Mutating a minibinder against a putative acetyltransferase

The target was a putative acetyltransferase from Pseudomonadota.

Target sequence: MIHIRKSGRDDASALAAIWRDSVLATHDFLSRDDFIEIEKLVCEQYLLKAEIWVAVEDGRPVGFLGMTESHIDSLFIAPDQHGKGIGRQMIAHARALAGIPTVDVNEQNVQAVRFYRHMGFVETGRSPTDDQGRPYPLVHMRLGEQKPTDD

Starting binder sequence: MTEAERIKEEALEGARRFMRELRALIRSPNYTEEEKRRWRKTYRKLQEVVRELERHGSLEDVKKWSNAYKLPLVTFIMRELNARNGGAAS

Folding the sequences together gives this model.
């Protein structure tokens, strides 16, 4: 059974591992030195200071949701915990907190776009591609006023 | 250039770059007012951090104030990484 609670200081190591495994599984574009610097900021600042909610199964963190106001800054599920409906429960939690949560997704992250559409999010806009070559445009999405579709 | 001056310059450049990104988002016709309201809040907080950092000249002062902007900066980085690598599989 999945339980969702607010993060505490003792969660930081487990959440960092979830984040690291998720980012590394997708063959990021960062050098190893850049990744180490970013990981340090994530561990020392974000995971300790941001508003973060943790999905827990059998006493272990299995995913987390970071929010600023009604915007989803992060939604990461441990890669070996995918397919268990944890993401849907985290979105239901975000809706309970914020009413109409929003999120940004790269259009090339086809799986995430499909997930948010399945949860009832609709596209509200896109960021323009600048001349400095952002690799993929961002799709801006918000949860529609209709309930998420059932699986 | 001293070490303190280099660290200050790097922190200011990072914060100013983030402010430019936020300003572009706030001015775009492609976003809702609620989305823009959130970005305006972050912009104002970062603007104050930059002003305080510019007023302080010692390395200790620079370190103190550069730490104050690190959460907005890393939150922006997390949003970028989440957009590319985040989300839940089915």
């Amino acid at each position: 059974m999945i339980h969702i609670r607010k993060s505490g200081r003792d969660d930081a190591s487990a959440l960092a591992a979830i984040w690291r495994d998720s980012v590394l599984a997708t063959h990021d574009f960062l050098s190893r030195d850049d990744f180490i610097e970013i990981e340090k900021l994530v561990c020392e600042q974000y995971l300790l200071k941001a508003e973060i909610w943790v999905a827990v199964e059998d006493g272990r963190p299995v995913g987390f949701l970071g929010m600023t106001e009604s915007h989803i800054d992060s939604l990461f599920i441990a890669p070996d915990q995918h397919g268990k409906g944890i993401g849907r429960q985290m979105i239901a939690h975000a809706r309970a907190l914020a009413g109409i949560p929003t999120v940004d997704v790269n259009e090339q992250n086809v799986q995430a776009v499909r997930f948010y559409r399945h949860m009832g999010f609709v596209e509200t806009g896109r960021s323009p591609t600048d001349d400095q070559g952002r690799p993929y445009p961002l799709v801006h999405m918000r949860l529609g006023e209709q309930k998420p579709t059932d699986d | 250039m001293t070490e303190a001056e280099r660290i200050k310059e790097e922190a200011l450049e990072g914060a100013r770059r983030f402010m430019r990104e936020l300003r572009a988002l706030i001015r775009s016709p492609n976003y809702t007012e609620e989305e823009k309201r959130r970005w305006r809040k972050t912009y104002r907080k970062l603007q104050e951090v930059v002003r305080e950092l510019e007023r302080h000249g010692s390395l200790e002062d620079v370190k103190k104030w550069s730490n104050a902007y690190k959460l907005p900066l890393v939150t922006f980085i997390m949003r970028e990484l989440n957009a590319r690598n985040g989300g839940a599989a089915s």

Binding was never measured, and every structure and outcome here is a model's prediction.

Round 1 put histidine in place of Leu71 and asparagine in place of Ala89. Leu71, in the binder's third helix, had rested against the target's Tyr46, Lys49 and Ala50, and Ala89, in the tail, against target His82. The pair ranked worse than the start. The model could not place it reliably, perhaps because both mutations traded nonpolar contacts for polar groups.

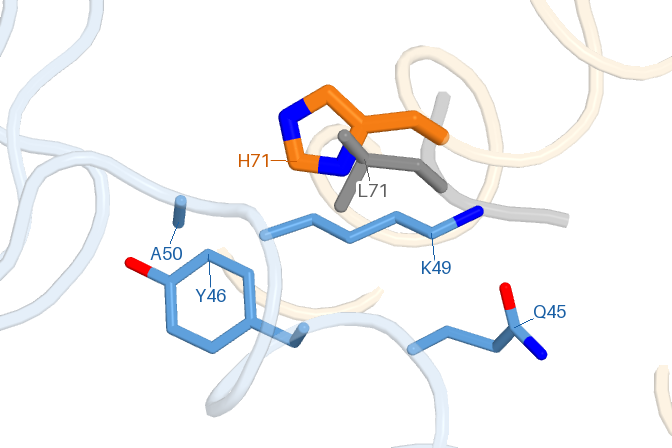
Histidine (orange) in place of Leu71 (gray), with target Tyr46, Lys49 and Ala50 (blue). Each close-up shows one of several predicted models, with close polar atoms joined by dashes; only those that persist from model to model count as bonds in the text.

Round 2 tried leucine in place of Arg38, a second-helix residue with no regular partner, and serine in place of Arg79, which had reached from the third helix to target His71 and formed a salt bridge with target Asp73. This was expected to hurt. No dependable pose emerged, possibly for want of that charge pairing.

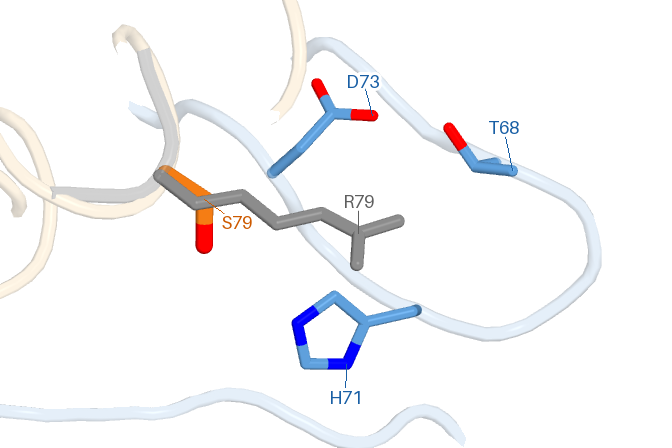
Serine in place of Arg79, with target Thr68, His71 and Asp73.

Round 3 put glutamine in place of Glu80, which had made no lasting target contact from the third helix. The design ranked far better and became the running best. Glutamine found no steady partner either, but binder Asn30, Tyr31 and Glu35 gained contacts with target Pro128, Ser127 and His140, while some packing on target Tyr46 and Val42 disappeared. Removing a negative charge may have eased the approach to an acidic target loop.

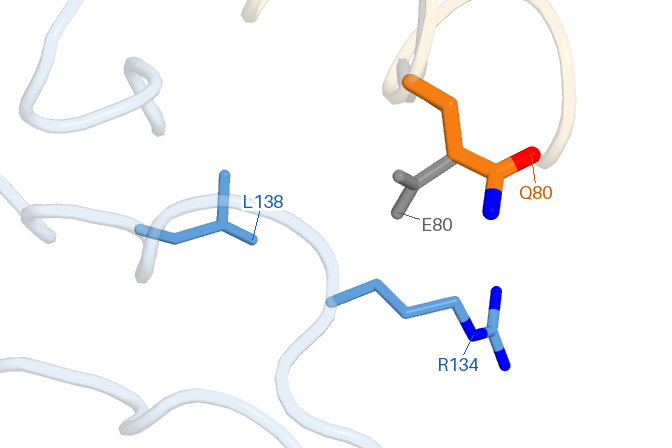
Glutamine in place of Glu80, with target Arg134 and Leu138.

Round 4 combined serine in place of Tyr31 with arginine in place of Asn85. The loop tyrosine had touched target Ser127, and the third-helix asparagine had touched target Phe76 and hydrogen-bonded to the target's Leu75 backbone and Asn109. By the model, binding became far less likely. The pose was unresolved, so lost ring packing and crowding by arginine are only guesses.

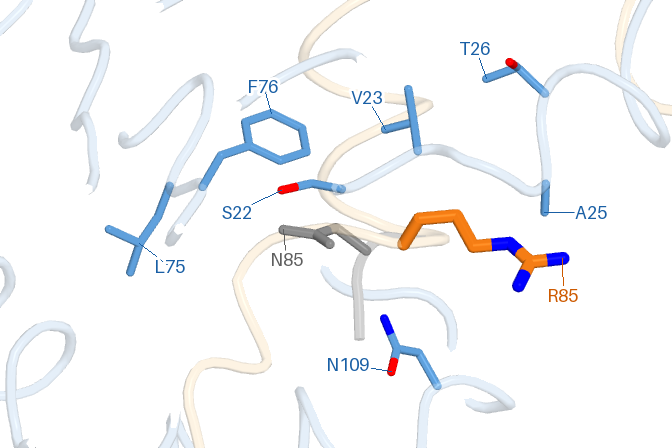
Arginine in place of Asn85, with target Leu75, Phe76 and Asn109.

Round 5 brought methionine in place of Asn30, a loop residue lying against target Pro128, and tryptophan in place of Gly86, which had grazed target Asn109 and Gln111 from the tail. The result ranked far worse. Neither newcomer gained a firm hold, and contacts with target Ser127 and His140 were lost. Both old residues suit tight turns, so the backbone may have been strained.

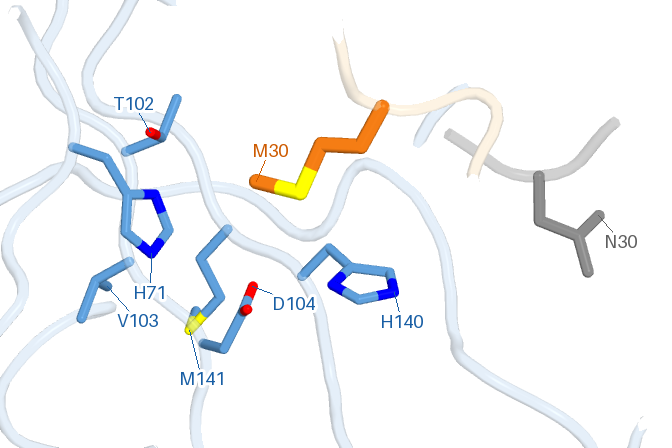
Methionine in place of Asn30, with the old binder overlaid on the new pose and target Asp104 and His140 drawn.

Round 6 put valine in place of Ala88, a tail residue touching target Leu75. The ranking hardly moved, and alanine stayed. Valine also reached target Ala112 and Phe115, but binder Asn85 exchanged partners, which may have offset the extra packing.

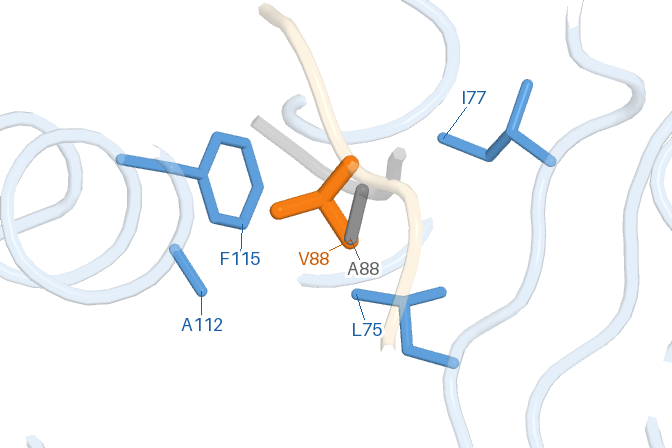
Valine in place of Ala88, with target Leu75, Ala112 and Phe115.

Round 7 tried glutamate in place of Arg38, by now salt-bridged to target Asp104, and tyrosine in place of Asn67, which had brushed target Gln45 and Lys49 from the third helix. Together they were expected to hurt greatly. Tyrosine hydrogen-bonded to that lysine, but the salt bridge vanished. Reversing a charge opposite an aspartate was the likelier cause, though it was not tested alone.

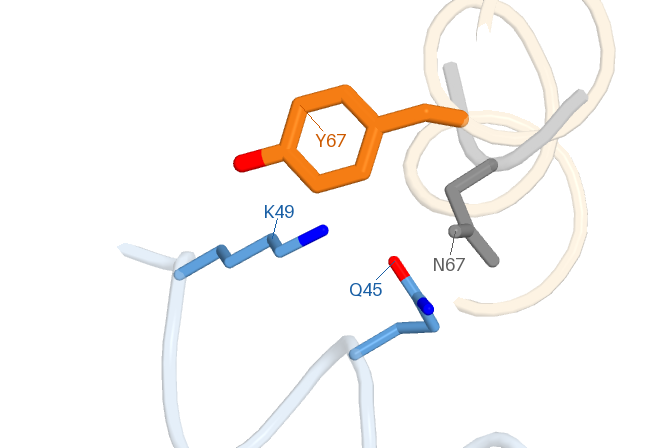
Tyrosine in place of Asn67, with target Gln45 and Lys49.

Round 8 put tyrosine in place of Glu34, unengaged in the second helix, and serine in place of Thr75, which had met target Asp73 from the third. This ranked worse. Tyrosine settled against target His140, while serine left Asp73 and only skimmed target Tyr46. The lost packing may have outweighed the gain.

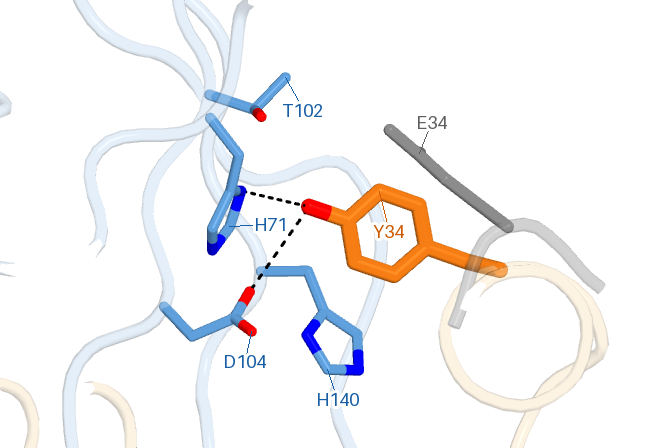
Tyrosine in place of Glu34, with target Asp104 and His140.

Round 9 tried tyrosine in place of Ala88, the tail's contact with target Leu75. No real difference was predicted, and the mutation was dropped. The ring added target Ile77, Ala112 and Phe115, plus a hydrogen bond to the Leu75 backbone, but binder Ala89 and Ser90 lost contacts. As with valine, one hold seemed to replace another.

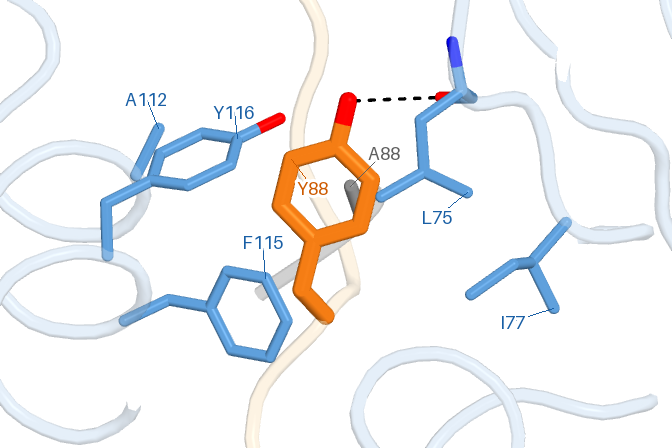
Tyrosine in place of Ala88, with target Leu75, Ile77, Ala112 and Phe115.

Round 10 put tyrosine in place of Asn30, the loop residue against target Pro128. The model rated this design far less likely to bind. The binder shifted, bringing its Tyr30 and Tyr31 onto target Phe29 and giving up contacts with target Ser127 and His140. Together with the methionine variant, this suggested that large side chains fit the original loop arrangement poorly.

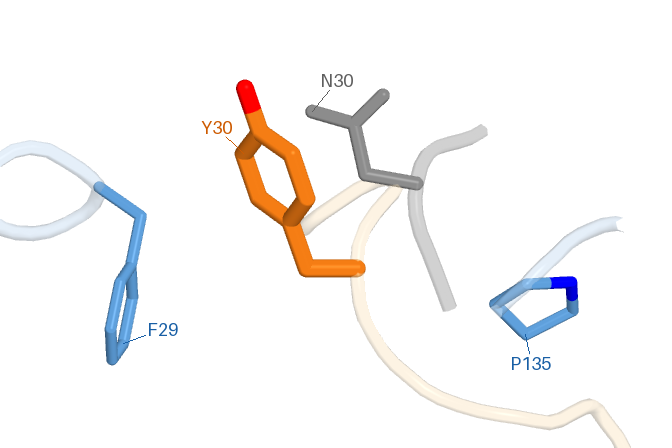
Tyrosine in place of Asn30, with the old binder overlaid on the new pose and target Phe29 and Pro135 drawn.

Round 11 paired glutamate in place of Arg27, unengaged in the first helix, with alanine in place of Glu35. From the second helix, Glu35 had hydrogen-bonded to target Ser127 and His140 while sitting near target Asp104. The pair ranked better, and both mutations joined Gln80 in the running best. Neither new residue held the target, but binder Tyr31 gained hydrogen bonds to the target's Thr129 and Asp130 backbone. Relief of repulsion from Asp104 is plausible, although neither mutation was isolated.

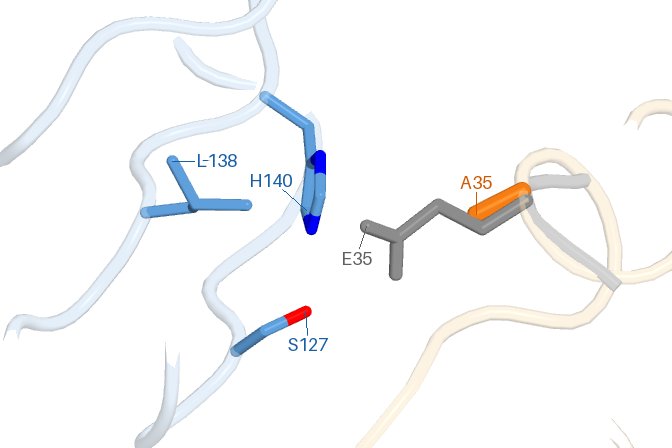
Alanine in place of Glu35, with target Ser127, Leu138 and His140.

Round 12 put isoleucine in place of Thr75, still against target Asp73. It ranked about level with the running best and was not kept. Isoleucine preserved that contact and reached target Tyr46, which binder Leu71 released. A branched shape may matter more here than a hydroxyl, consistent with the earlier serine variant.

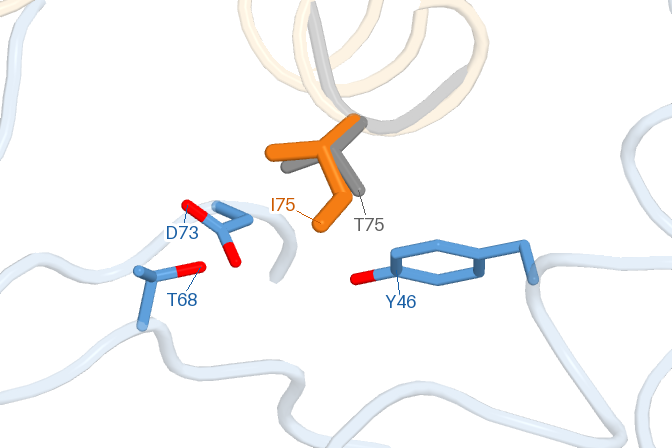
Isoleucine in place of Thr75, with target Tyr46 and Asp73.

Round 13 tried glycine in place of Arg84, which late in the third helix had touched target Phe29, made a backbone hydrogen bond to target Asn109 and sat near target Arg134. The mutation was expected to hurt. Glycine made only glancing contacts, and binder Tyr31 lost its new hydrogen bonds. Lost packing and a floppier helix probably outweighed any relief from separating positive charges.

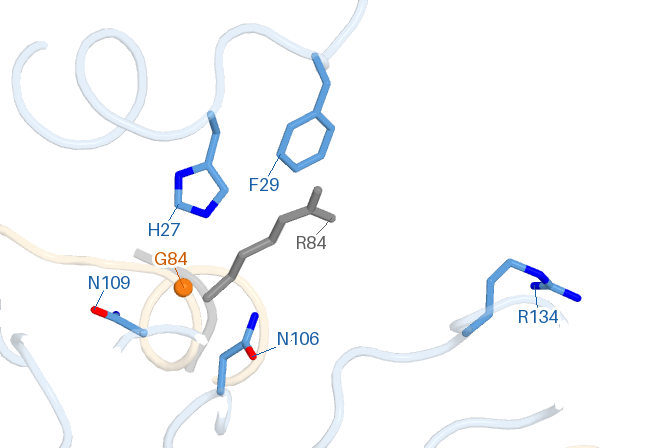
Glycine in place of Arg84, with target Phe29, Asn109 and Arg134.

Round 14 repeated glycine in place of Arg84 and added phenylalanine in place of Arg79, which had engaged target Thr68, His71 and Asp73. This ranked far worse than the running best. The pose moved, leaving phenylalanine against target Asp104, while glycine kept the backbone bond to target Asn109. Since glycine alone cost less, losing Arg79's salt bridge and hydrogen bond likely added to the damage.

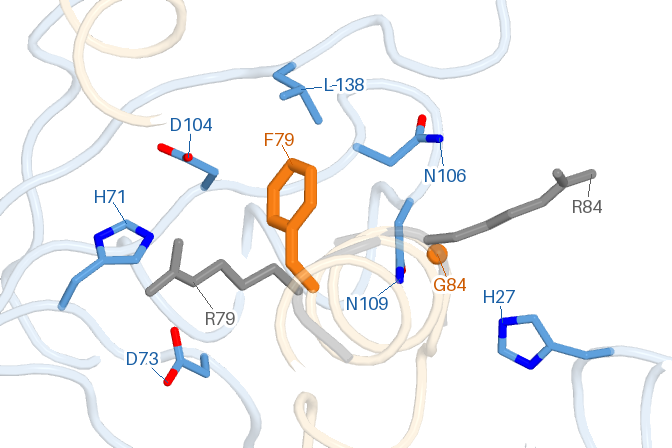
Phenylalanine in place of Arg79 and glycine in place of Arg84, with target Asp73, Asp104 and Asn109.

Round 15 put glutamate back in place of Gln80, which by now touched target Asp131 and hydrogen-bonded to target Gln132. Binding became less likely, by the model. Glutamate formed a salt bridge with target Arg134 but lay close to target Asp130, supporting the idea that this acidic loop prefers a neutral neighbor.

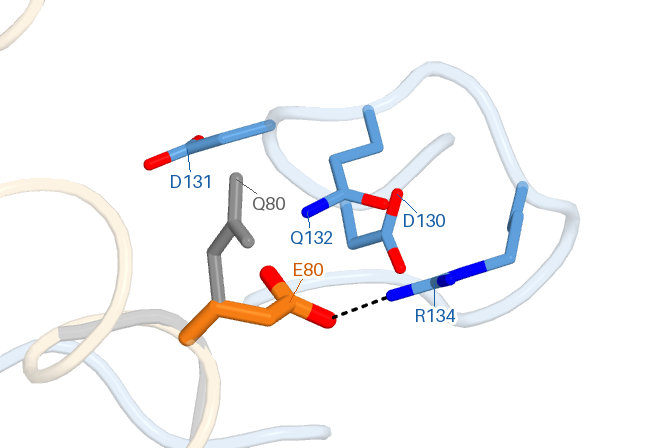
Glutamate in place of Gln80, with target Asp130, Asp131, Gln132 and Arg134.

Round 16 tried histidine in place of Met78, a third-helix residue nestled among target Trp19, Tyr46, Phe64 and Phe76. The design ranked far worse. It could not be positioned with any certainty, presumably because a rigid, polar ring fits this aromatic pocket less well than flexible, nonpolar methionine.

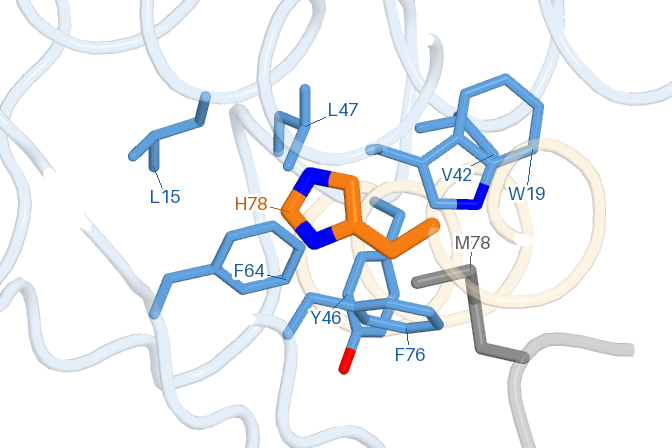
Histidine in place of Met78, overlaid on the earlier pose, with target Trp19, Tyr46, Phe64 and Phe76.

Round 17 put asparagine in place of the binder's own Phe76, which had leaned on target Asp131 from the third helix. This was expected to hurt badly. Asparagine found no partner, and binder Trp39 and Gln80 lost packing on the same target loop, so the ring may have braced its neighbors.

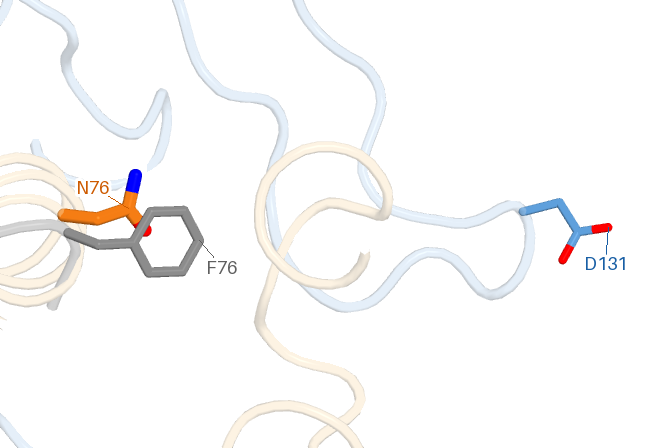
Asparagine in place of binder Phe76, with target Asp131.

Round 18 tried methionine in place of Leu73, a third-helix contact with target Leu41. The design was about as likely to bind, by the model, and leucine stayed. Methionine met the same partner, suggesting that either nonpolar chain serves.

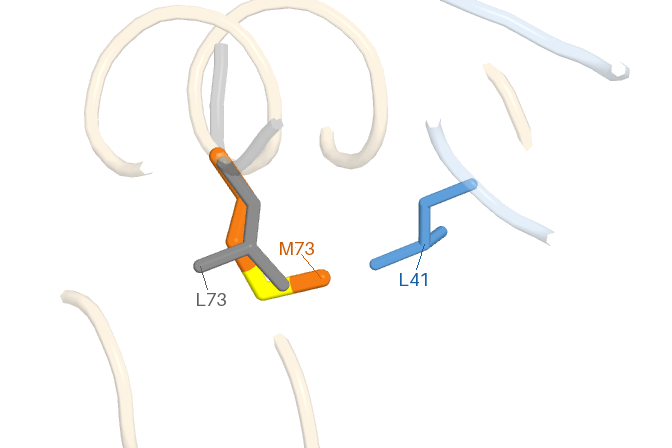
Methionine in place of Leu73, with target Leu41.

The overall best was the round 11 design, with glutamate in place of Arg27, alanine in place of Glu35 and glutamine in place of Glu80. It ranked far better than the start, and its interface was predicted with confidence.

Final binder sequence: MTEAERIKEEALEGARRFMRELRALIESPNYTEEAKRRWRKTYRKLQEVVRELERHGSLEDVKKWSNAYKLPLVTFIMRQLNARNGGAAS

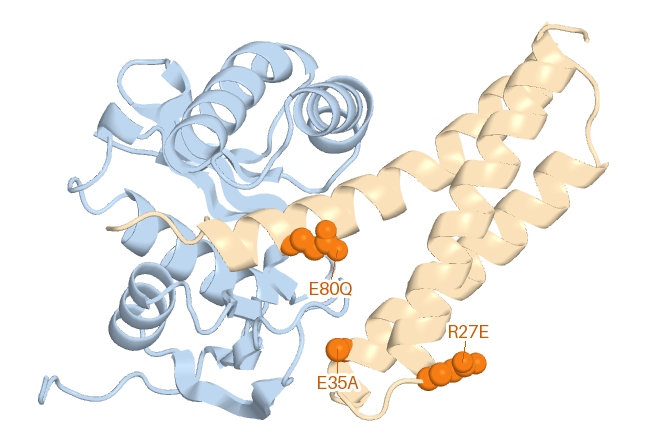
The final complex, with the target pale blue, the binder pale orange and the mutated side chains as orange spheres.

Against this target, the predictions favor an interface carried by the binder's third helix: flexible, nonpolar Met78 in the aromatic pocket, positive Arg79 opposite target Asp73, and aromatic Phe76 with neutral Gln80 beside target Asp131. They also favor arginine over glycine at binder position 84 and a compact asparagine at 30. Paired mutations suggest, less firmly, keeping the binder's Tyr31, Arg38, Leu71 and Asn85. Its positions 73, 75 and 88 accepted other hydrophobic side chains without gain, so extra contacts alone were not enough. The things to avoid are negative charge near target Asp104 or Asp130, bulk at binder position 30, and polar replacements for the binder's Phe76 and Met78.